A site built from carboxylates, amides and exposed loop backbone poses a chemical problem: a binder must replace the water around these groups with well-placed partners of its own. The target presenting this surface was the transcriptional activator HlyU from Hyphomicrobiales, and the binder was an antibody Fv. All structures and binding effects were computational predictions, not experimental measurements.

Target sequence: MAGFLKRLFGGGGEETSNPENQKPNEIYKEVEIRANPMKDSSGQWRVAGTVTKNIDGVNATRKFIRADLVQGKDEAIAASVNKAKMIIDQNGPSLWKGDDNQPV

Starting Fv: VH: QVQLVQSGAEVKKPGASVKVSCKAFGYTFTEHRMHWVRQAPGQGLEWVGWIQPGNGATRYAQKFQGRVTMTRDTSISTAYMELSRLRSDDTAVYYCARLALSSDDPDDSWGQGTMVTVSS VL: DIQMTQSPSSVSASVGDRVTIACQASQYINTFLNWYQQRPGKAPQLLIYKASSLYSGVPSRFSGSGSGTDFTLTINSLQPEDFATYYCQQFRNSPYTFGGGTKLEIK

Computed backbone of the complex, before any changes:
């Protein structure tokens, strides 16, 4: 019964995690990297995740999703972290400009 | 040097509103967020919200949303916090403060506090 | 909201003692945590910025450490002026919540 009501009402808002509440996979140049690879319809794992930086007491988060696919989840996590580092290095300060509702 | 000077103590009845002022000296008022923090007698500190005086943007703790309004008058470098529909548990000292939350805003400076007493 | 749990809620100590105060966040906050001292009848004063950075004018007997969820304020060789209440505050996400405080009393 409890599990049914929880599903009916969207899980009651307790264990549904905000990714920012969890320890990041890595901190790189003061940016928190969280891998979130996504399994596709072929059973492969898509490179994806978020990067977060605290600016003036406000967290700025950017989501990334890439075309890169890998076979194993652990490999996808590592690839997602490496891709995040490249995004951070390539964009520099401009990564944090504008709205955070668009993937980078 | 940074100085924040607050309005005097207030005694209010339940259901009324109170508006506390905070006049800033010694820095460019519009460039730094002003925070409000309260402390009930014998209790801990509770963050209420902030205002950015340059554009008037605000952020409130959820428990005060709908009852608190933060405003400012940049011509006199003064921030305001208004709390409506007062209850006895709103009795507290209310502080305005600059909080050291980034390298761009490294100063920590507090007003002297304003006692607001809500009693029937 | 991020809950900040301080322990102990009070401690008795003597001048010259070392005191350690703990602060635990209910979720990950990186190093975005400040420590404050409050003397009776006074506004809080910042001691430690961003978990471990000593604020200007604060004596070096104060130090902070920790990251993630667990943080510590250490006061070496207590002085008479150190008997006050100490608060942690997280600034990872609004609301920027405080710990419940630790009252440091003379033994």

Binder residues are labelled HC (heavy chain) or LC (light chain) and numbered sequentially along each chain. Each step was made on the best design so far, called the template, which changed only where stated.

In step 1, once HC R33L/LC R92K was in the sequence, predicted affinity was lower. HC Arg33 had hydrogen-bonded to the backbone of target Asp56, while LC Arg92 had formed a salt bridge with target Glu32 and hydrogen bonds with target Asn59 and the Glu20 backbone. The variant could not be placed reliably. Leucine has no side-chain donor and lysine lacks arginine's branched donor group, so either substitution could have been responsible.

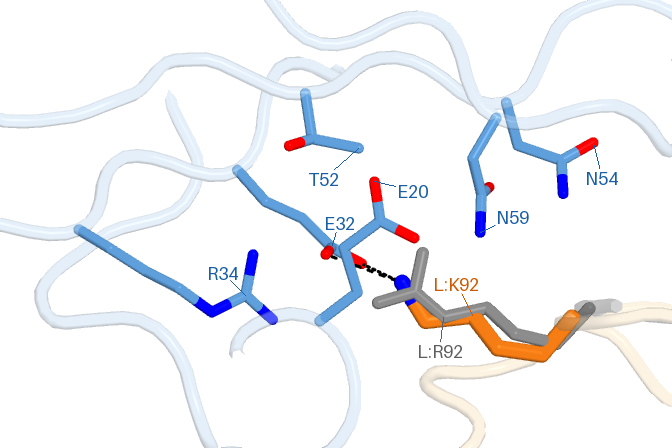
LC R92K near target Glu20, Glu32 and Asn59, with the old side chain gray, the new one orange and target residues blue. In every panel, a dashed line is a polar contact in that particular model; a bond that most other predictions lack is treated as absent in the text.

In step 2, LC K50G made predicted binding weaker. LC Lys50, in CDR-L2, had no persistent target contact and the variant's pose was uncertain, so contacts did not explain the result. Losing a positive charge near target Glu30 may have mattered.

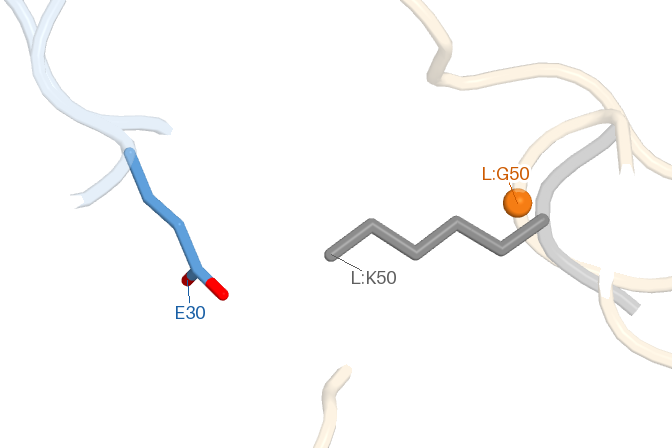
LC K50G near target Glu30.

In step 3, HC R33P/LC R92Y lowered computed affinity. No dependable pose emerged. Proline cannot donate the hydrogen bond that HC Arg33 gave target Asp56, and tyrosine cannot reproduce the salt bridge from LC Arg92 to target Glu32, but their effects were not separated.

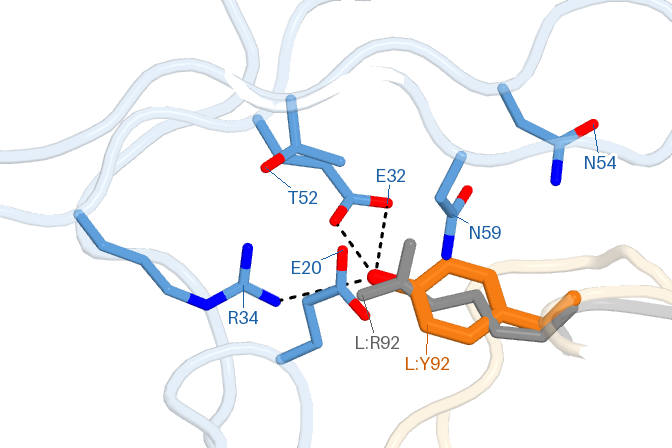
LC R92Y near target Glu20, Glu32, Arg34 and Asn59.

For the LC F32Y variant in step 4, binding was expected to be on par with the template's. Both rings packed against target Asn54, suggesting that the hydroxyl added little. The LC Phe91 backbone gained a hydrogen bond to that asparagine, and HC Asp104 no longer lay close to the like-charged target Asp56, yet neither brought a clear benefit.

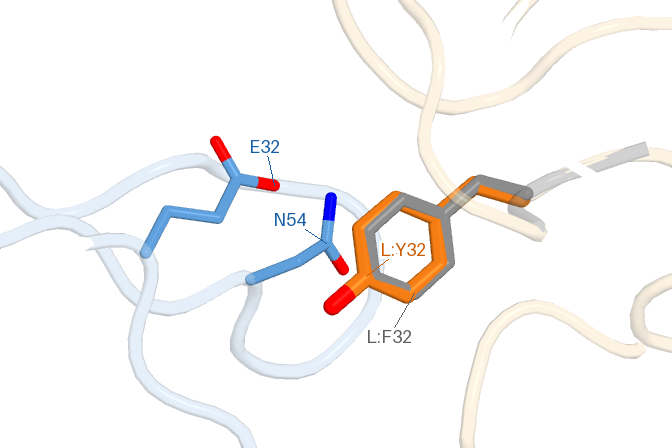
LC F32Y beside target Glu32 and Asn54.

With HC S102R/LC F32R in the sequence in step 5, modelled affinity was lower. HC Ser102 had hydrogen-bonded to and rested against target Asp56, and LC Phe32 had covered target Asn54. The new geometry was unresolved. Although positive charge might seem suited to an acidic site, the long arginines may have fitted poorly.

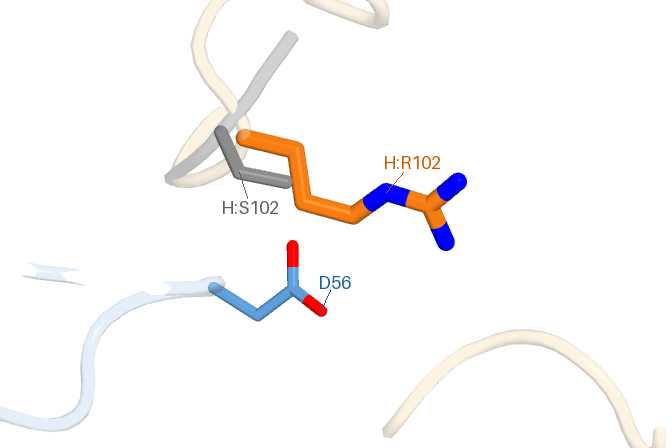
HC S102R near target Asp56, with the variant overlaid on the template's pose.

In step 6, HC S102Y/LC R92L weakened predicted binding. The model gave no trustworthy placement. Tyrosine may have crowded target Asp56 where serine had fitted, while leucine could not supply the polar side-chain contacts of LC Arg92 with target Glu20, Glu32 and Asn59.

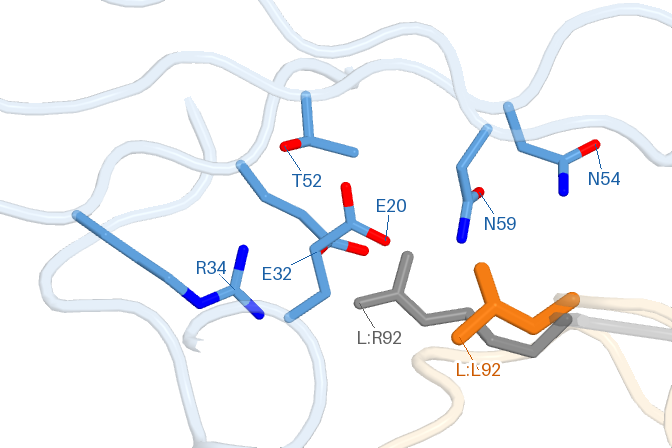
LC R92L overlaid on the template's pose, near target Glu20, Glu32 and Asn59.

In step 7, HC R33Y/LC Y28R reduced computed affinity. LC Tyr28, in CDR-L1, had lain against target Gln22, Lys23, Pro24 and Glu32, its backbone hydrogen-bonded to that of target Asn21. With no reliable pose, the loss of this aromatic packing and of the HC Arg33 bond to target Asp56 were both plausible causes.

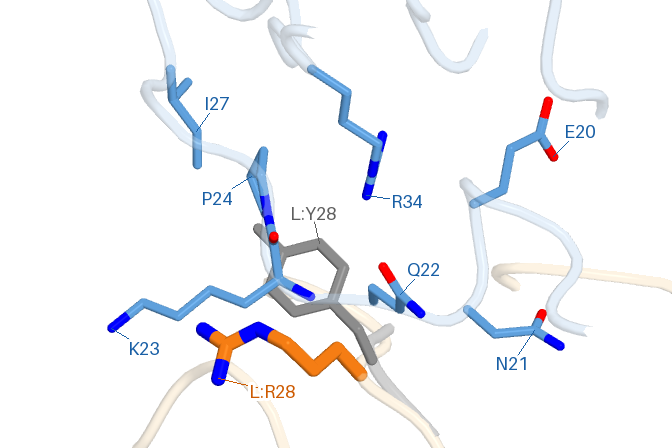
LC Y28R overlaid on the template's pose, near target Asn21, Gln22, Lys23 and Pro24.

For LC Y28M/F91W in step 8, binding was expected to be weaker than the template's. Methionine replaced the flat ring beside target Pro24 with a flexible chain, and tryptophan enlarged a CDR-L3 residue that had only grazed target Asn54 and Gly57. Poorer packing or crowding was possible, but the new contacts could not be assigned.

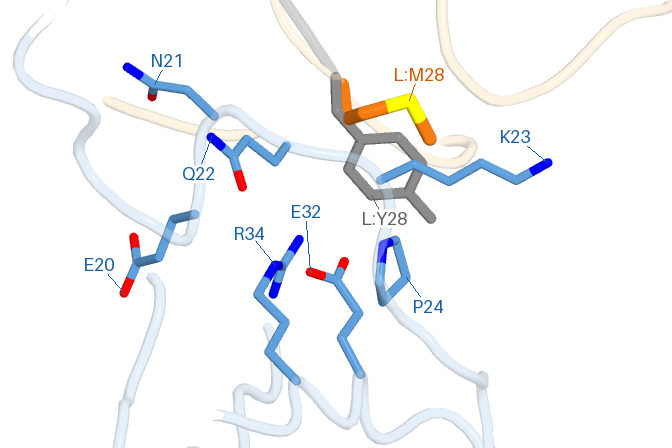
LC Y28M overlaid on the template's pose, near target Gln22, Lys23, Pro24 and Glu32.

Once HC R33T was introduced in step 9, predicted affinity fell. This substitution isolated the CDR-H1 arginine. Although the variant's placement was uncertain, threonine was probably too short to reach the backbone of target Asp56, and it offered no charge to complement that residue.

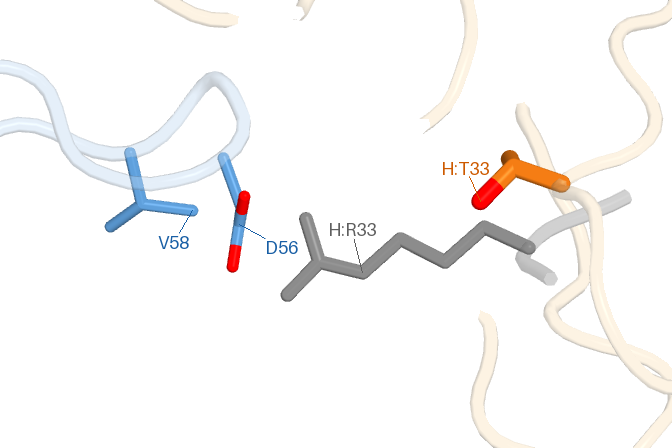
HC R33T near target Asp56 and Val58.

In step 10, LC N93S made modelled binding weaker. LC Asn93, in CDR-L3, had hydrogen-bonded to target Asn59. Serine is also polar but may have lacked the reach, an inference for which no dependable structure was available.

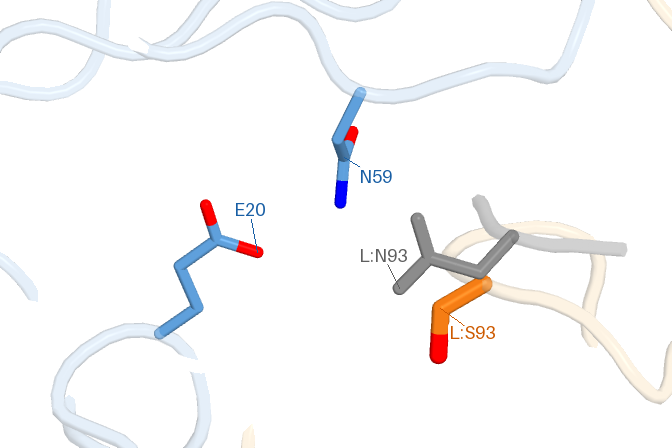
LC N93S near target Glu20 and Asn59.

In step 11, HC D105N raised predicted affinity, and the variant became the template. Neither residue at this CDR-H3 position held a stable target contact. Elsewhere, HC Leu101 and LC Tyr96 gained packing against target Gly57, HC Ser102 lost its contacts with target Asp56, and HC Asp104 no longer sat near that carboxylate. Removing a negative charge while keeping the side chain's shape may have eased the approach of this acidic loop to an acidic surface.

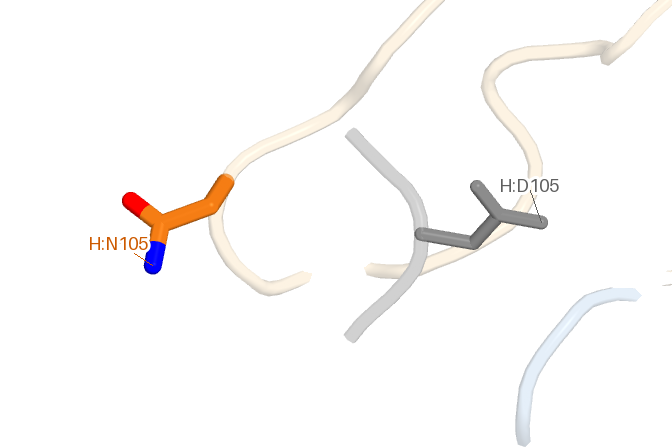
HC D105N, with the old binder overlaid on the new pose and no target residue close enough to be drawn.

For LC F32N in step 12, expected binding roughly matched the template's, and phenylalanine was retained. Asparagine packed against target Asn54 as the ring had. Together with the tyrosine variant, this suggested that the contact tolerated both aromatic and amide side chains.

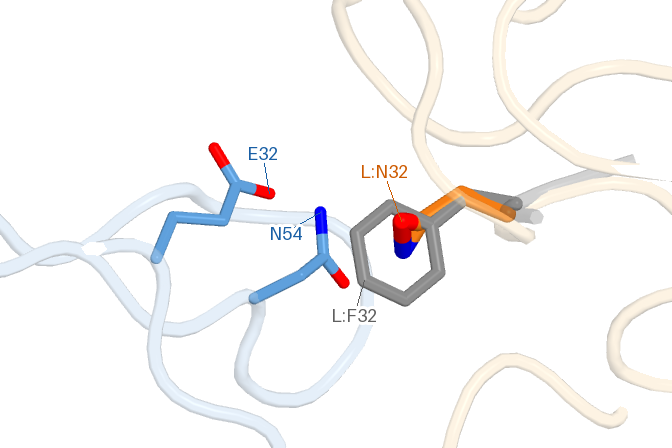
LC F32N beside target Glu32 and Asn54.

With LC F91S/S94L in place in step 13, computed affinity was higher, and both substitutions were carried forward. LC Phe91 had by then acquired a backbone hydrogen bond to target Asn54, whereas serine only brushed target Asn54 and Gly57. LC Leu94 lightly touched target Gly57, where serine had made no lasting contact, and HC Trp50 gained packing on target Val58. A better fit around this turn was plausible, but neither substitution could be credited alone.

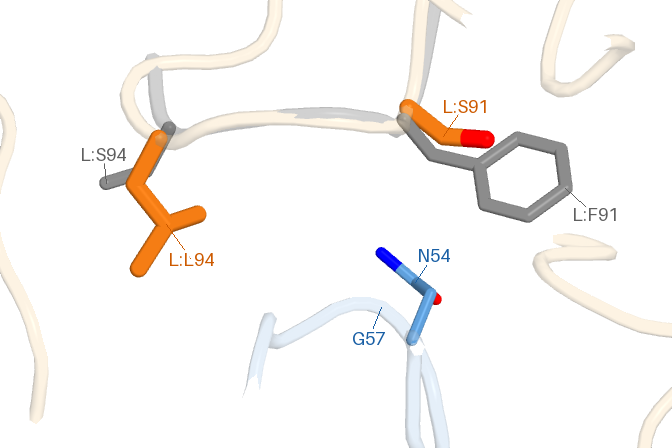
LC F91S/S94L near target Asn54 and Gly57.

In step 14, LC F32A/Y96L made predicted binding much weaker. LC Phe32 had packed against target Asn54, and LC Tyr96 had both rested on target Gly57 and hydrogen-bonded to its backbone. The variant had no well-defined pose. Removing both rings and the hydroxyl probably left this target segment poorly supported.

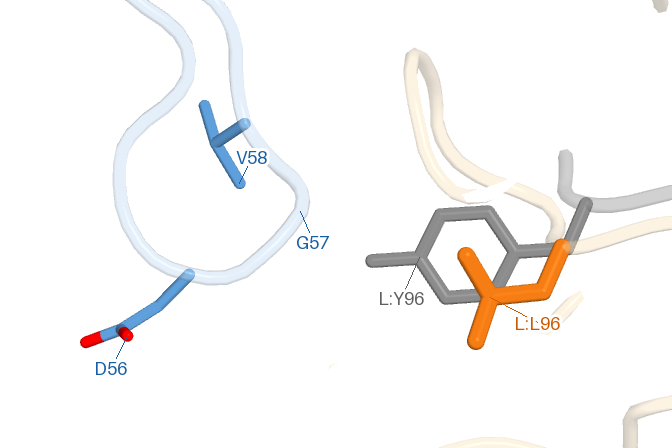
LC Y96L near target Asp56, Gly57 and Val58.

In step 15, LC Y28Q sharply lowered modelled affinity. The complex could not be built with confidence. Glutamine could in principle have kept the backbone hydrogen bond to target Asn21, so the likelier cause was loss of the ring lying along target Gln22, Lys23 and Pro24.

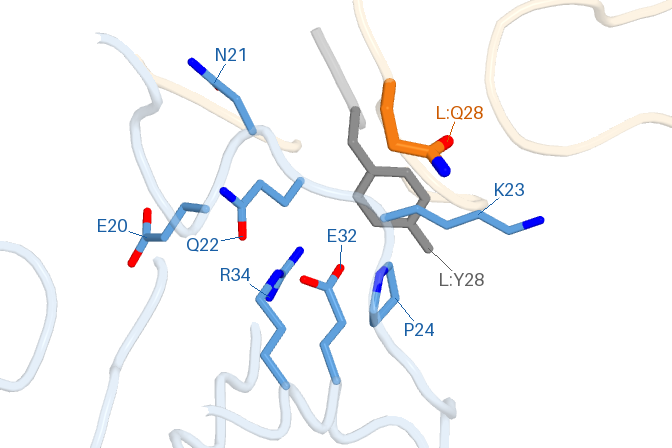
LC Y28Q near target Asn21, Gln22, Lys23 and Pro24.

For LC Y28W/S91F in step 16, binding was expected to be stronger than the template's, and the variant took its place. LC Trp28 kept the tyrosine's contacts and extended its packing to target Ile27 and Glu32. The restored LC Phe91 regained its backbone hydrogen bond to target Asn54 as LC Arg92 lost one to the same residue, and HC Ser102 and Asn105 gained packing against target Asp56. The broader indole plausibly helped, although it was not tested alone.

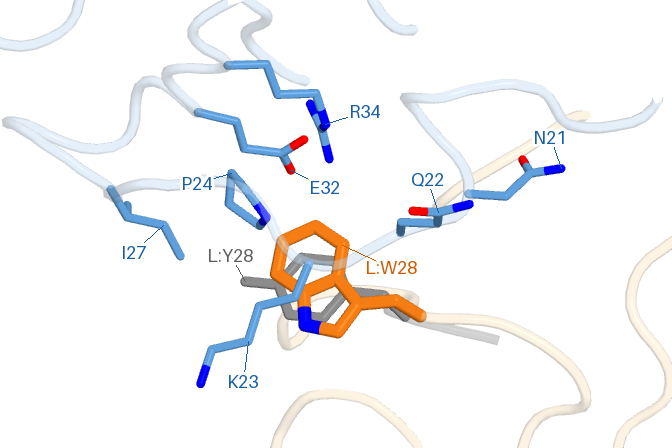
LC Y28W near target Gln22, Lys23, Pro24, Ile27 and Glu32.

Once HC N105D/LC Y96F was in the sequence in step 17, predicted affinity was far lower. In the template, HC Asn105 had hydrogen-bonded to and packed against target Asp56; aspartate kept neither contact, consistent with charge repulsion. LC Phe96 still rested on target Gly57 but lacked the hydroxyl that had bonded to its backbone. A salt bridge from HC Arg33 to target Asp56 also disappeared. Both substitutions largely preserved shape, which pointed to lost polar interactions.

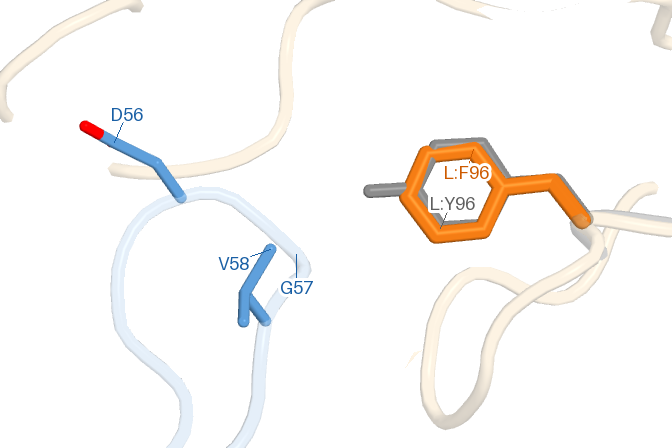
LC Y96F near target Asp56, Gly57 and Val58.

The best design overall was that of step 16, which differed from the start by HC D105N and LC Y28W/S94L. It was predicted to bind far better than the starting Fv, and its interface was modelled with confidence.

Final Fv: VH: QVQLVQSGAEVKKPGASVKVSCKAFGYTFTEHRMHWVRQAPGQGLEWVGWIQPGNGATRYAQKFQGRVTMTRDTSISTAYMELSRLRSDDTAVYYCARLALSSDNPDDSWGQGTMVTVSS VL: DIQMTQSPSSVSASVGDRVTIACQASQWINTFLNWYQQRPGKAPQLLIYKASSLYSGVPSRFSGSGSGTDFTLTINSLQPEDFATYYCQQFRNLPYTFGGGTKLEIK

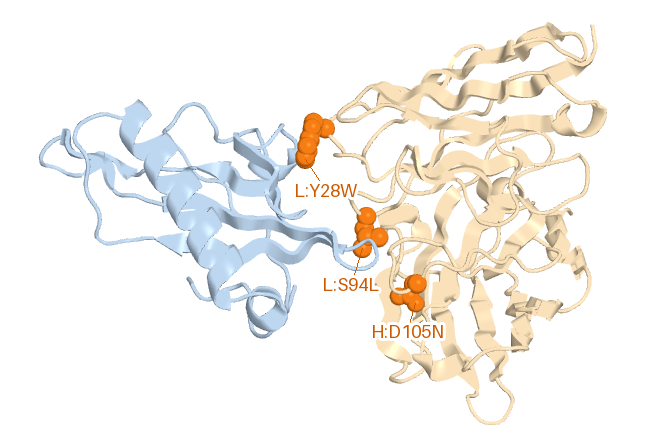
The final complex, with the target pale blue, the binder pale orange and the side chains that differ from the start as orange spheres.

Overall, the predictions favored a broad aromatic side chain at LC 28 against target Gln22 to Pro24, with tryptophan also reaching target Ile27. They favored arginine at LC 92 and asparagine at LC 93 for the polar patch around target Glu32 and Asn59, and lysine at LC 50, which paired with target Glu30 in the final model. Around target Asp56 and Gly57, they favored arginine at HC 33, a neutral amide at HC 105 and tyrosine at LC 96, while LC 32 accepted phenylalanine, tyrosine or asparagine. The preferences at LC 92 and LC 96 rested only on paired substitutions. The changes to avoid were a non-aromatic residue at LC 28, a carboxylate at HC 105, and shortening or removing the donors that reached the target's backbone and amides.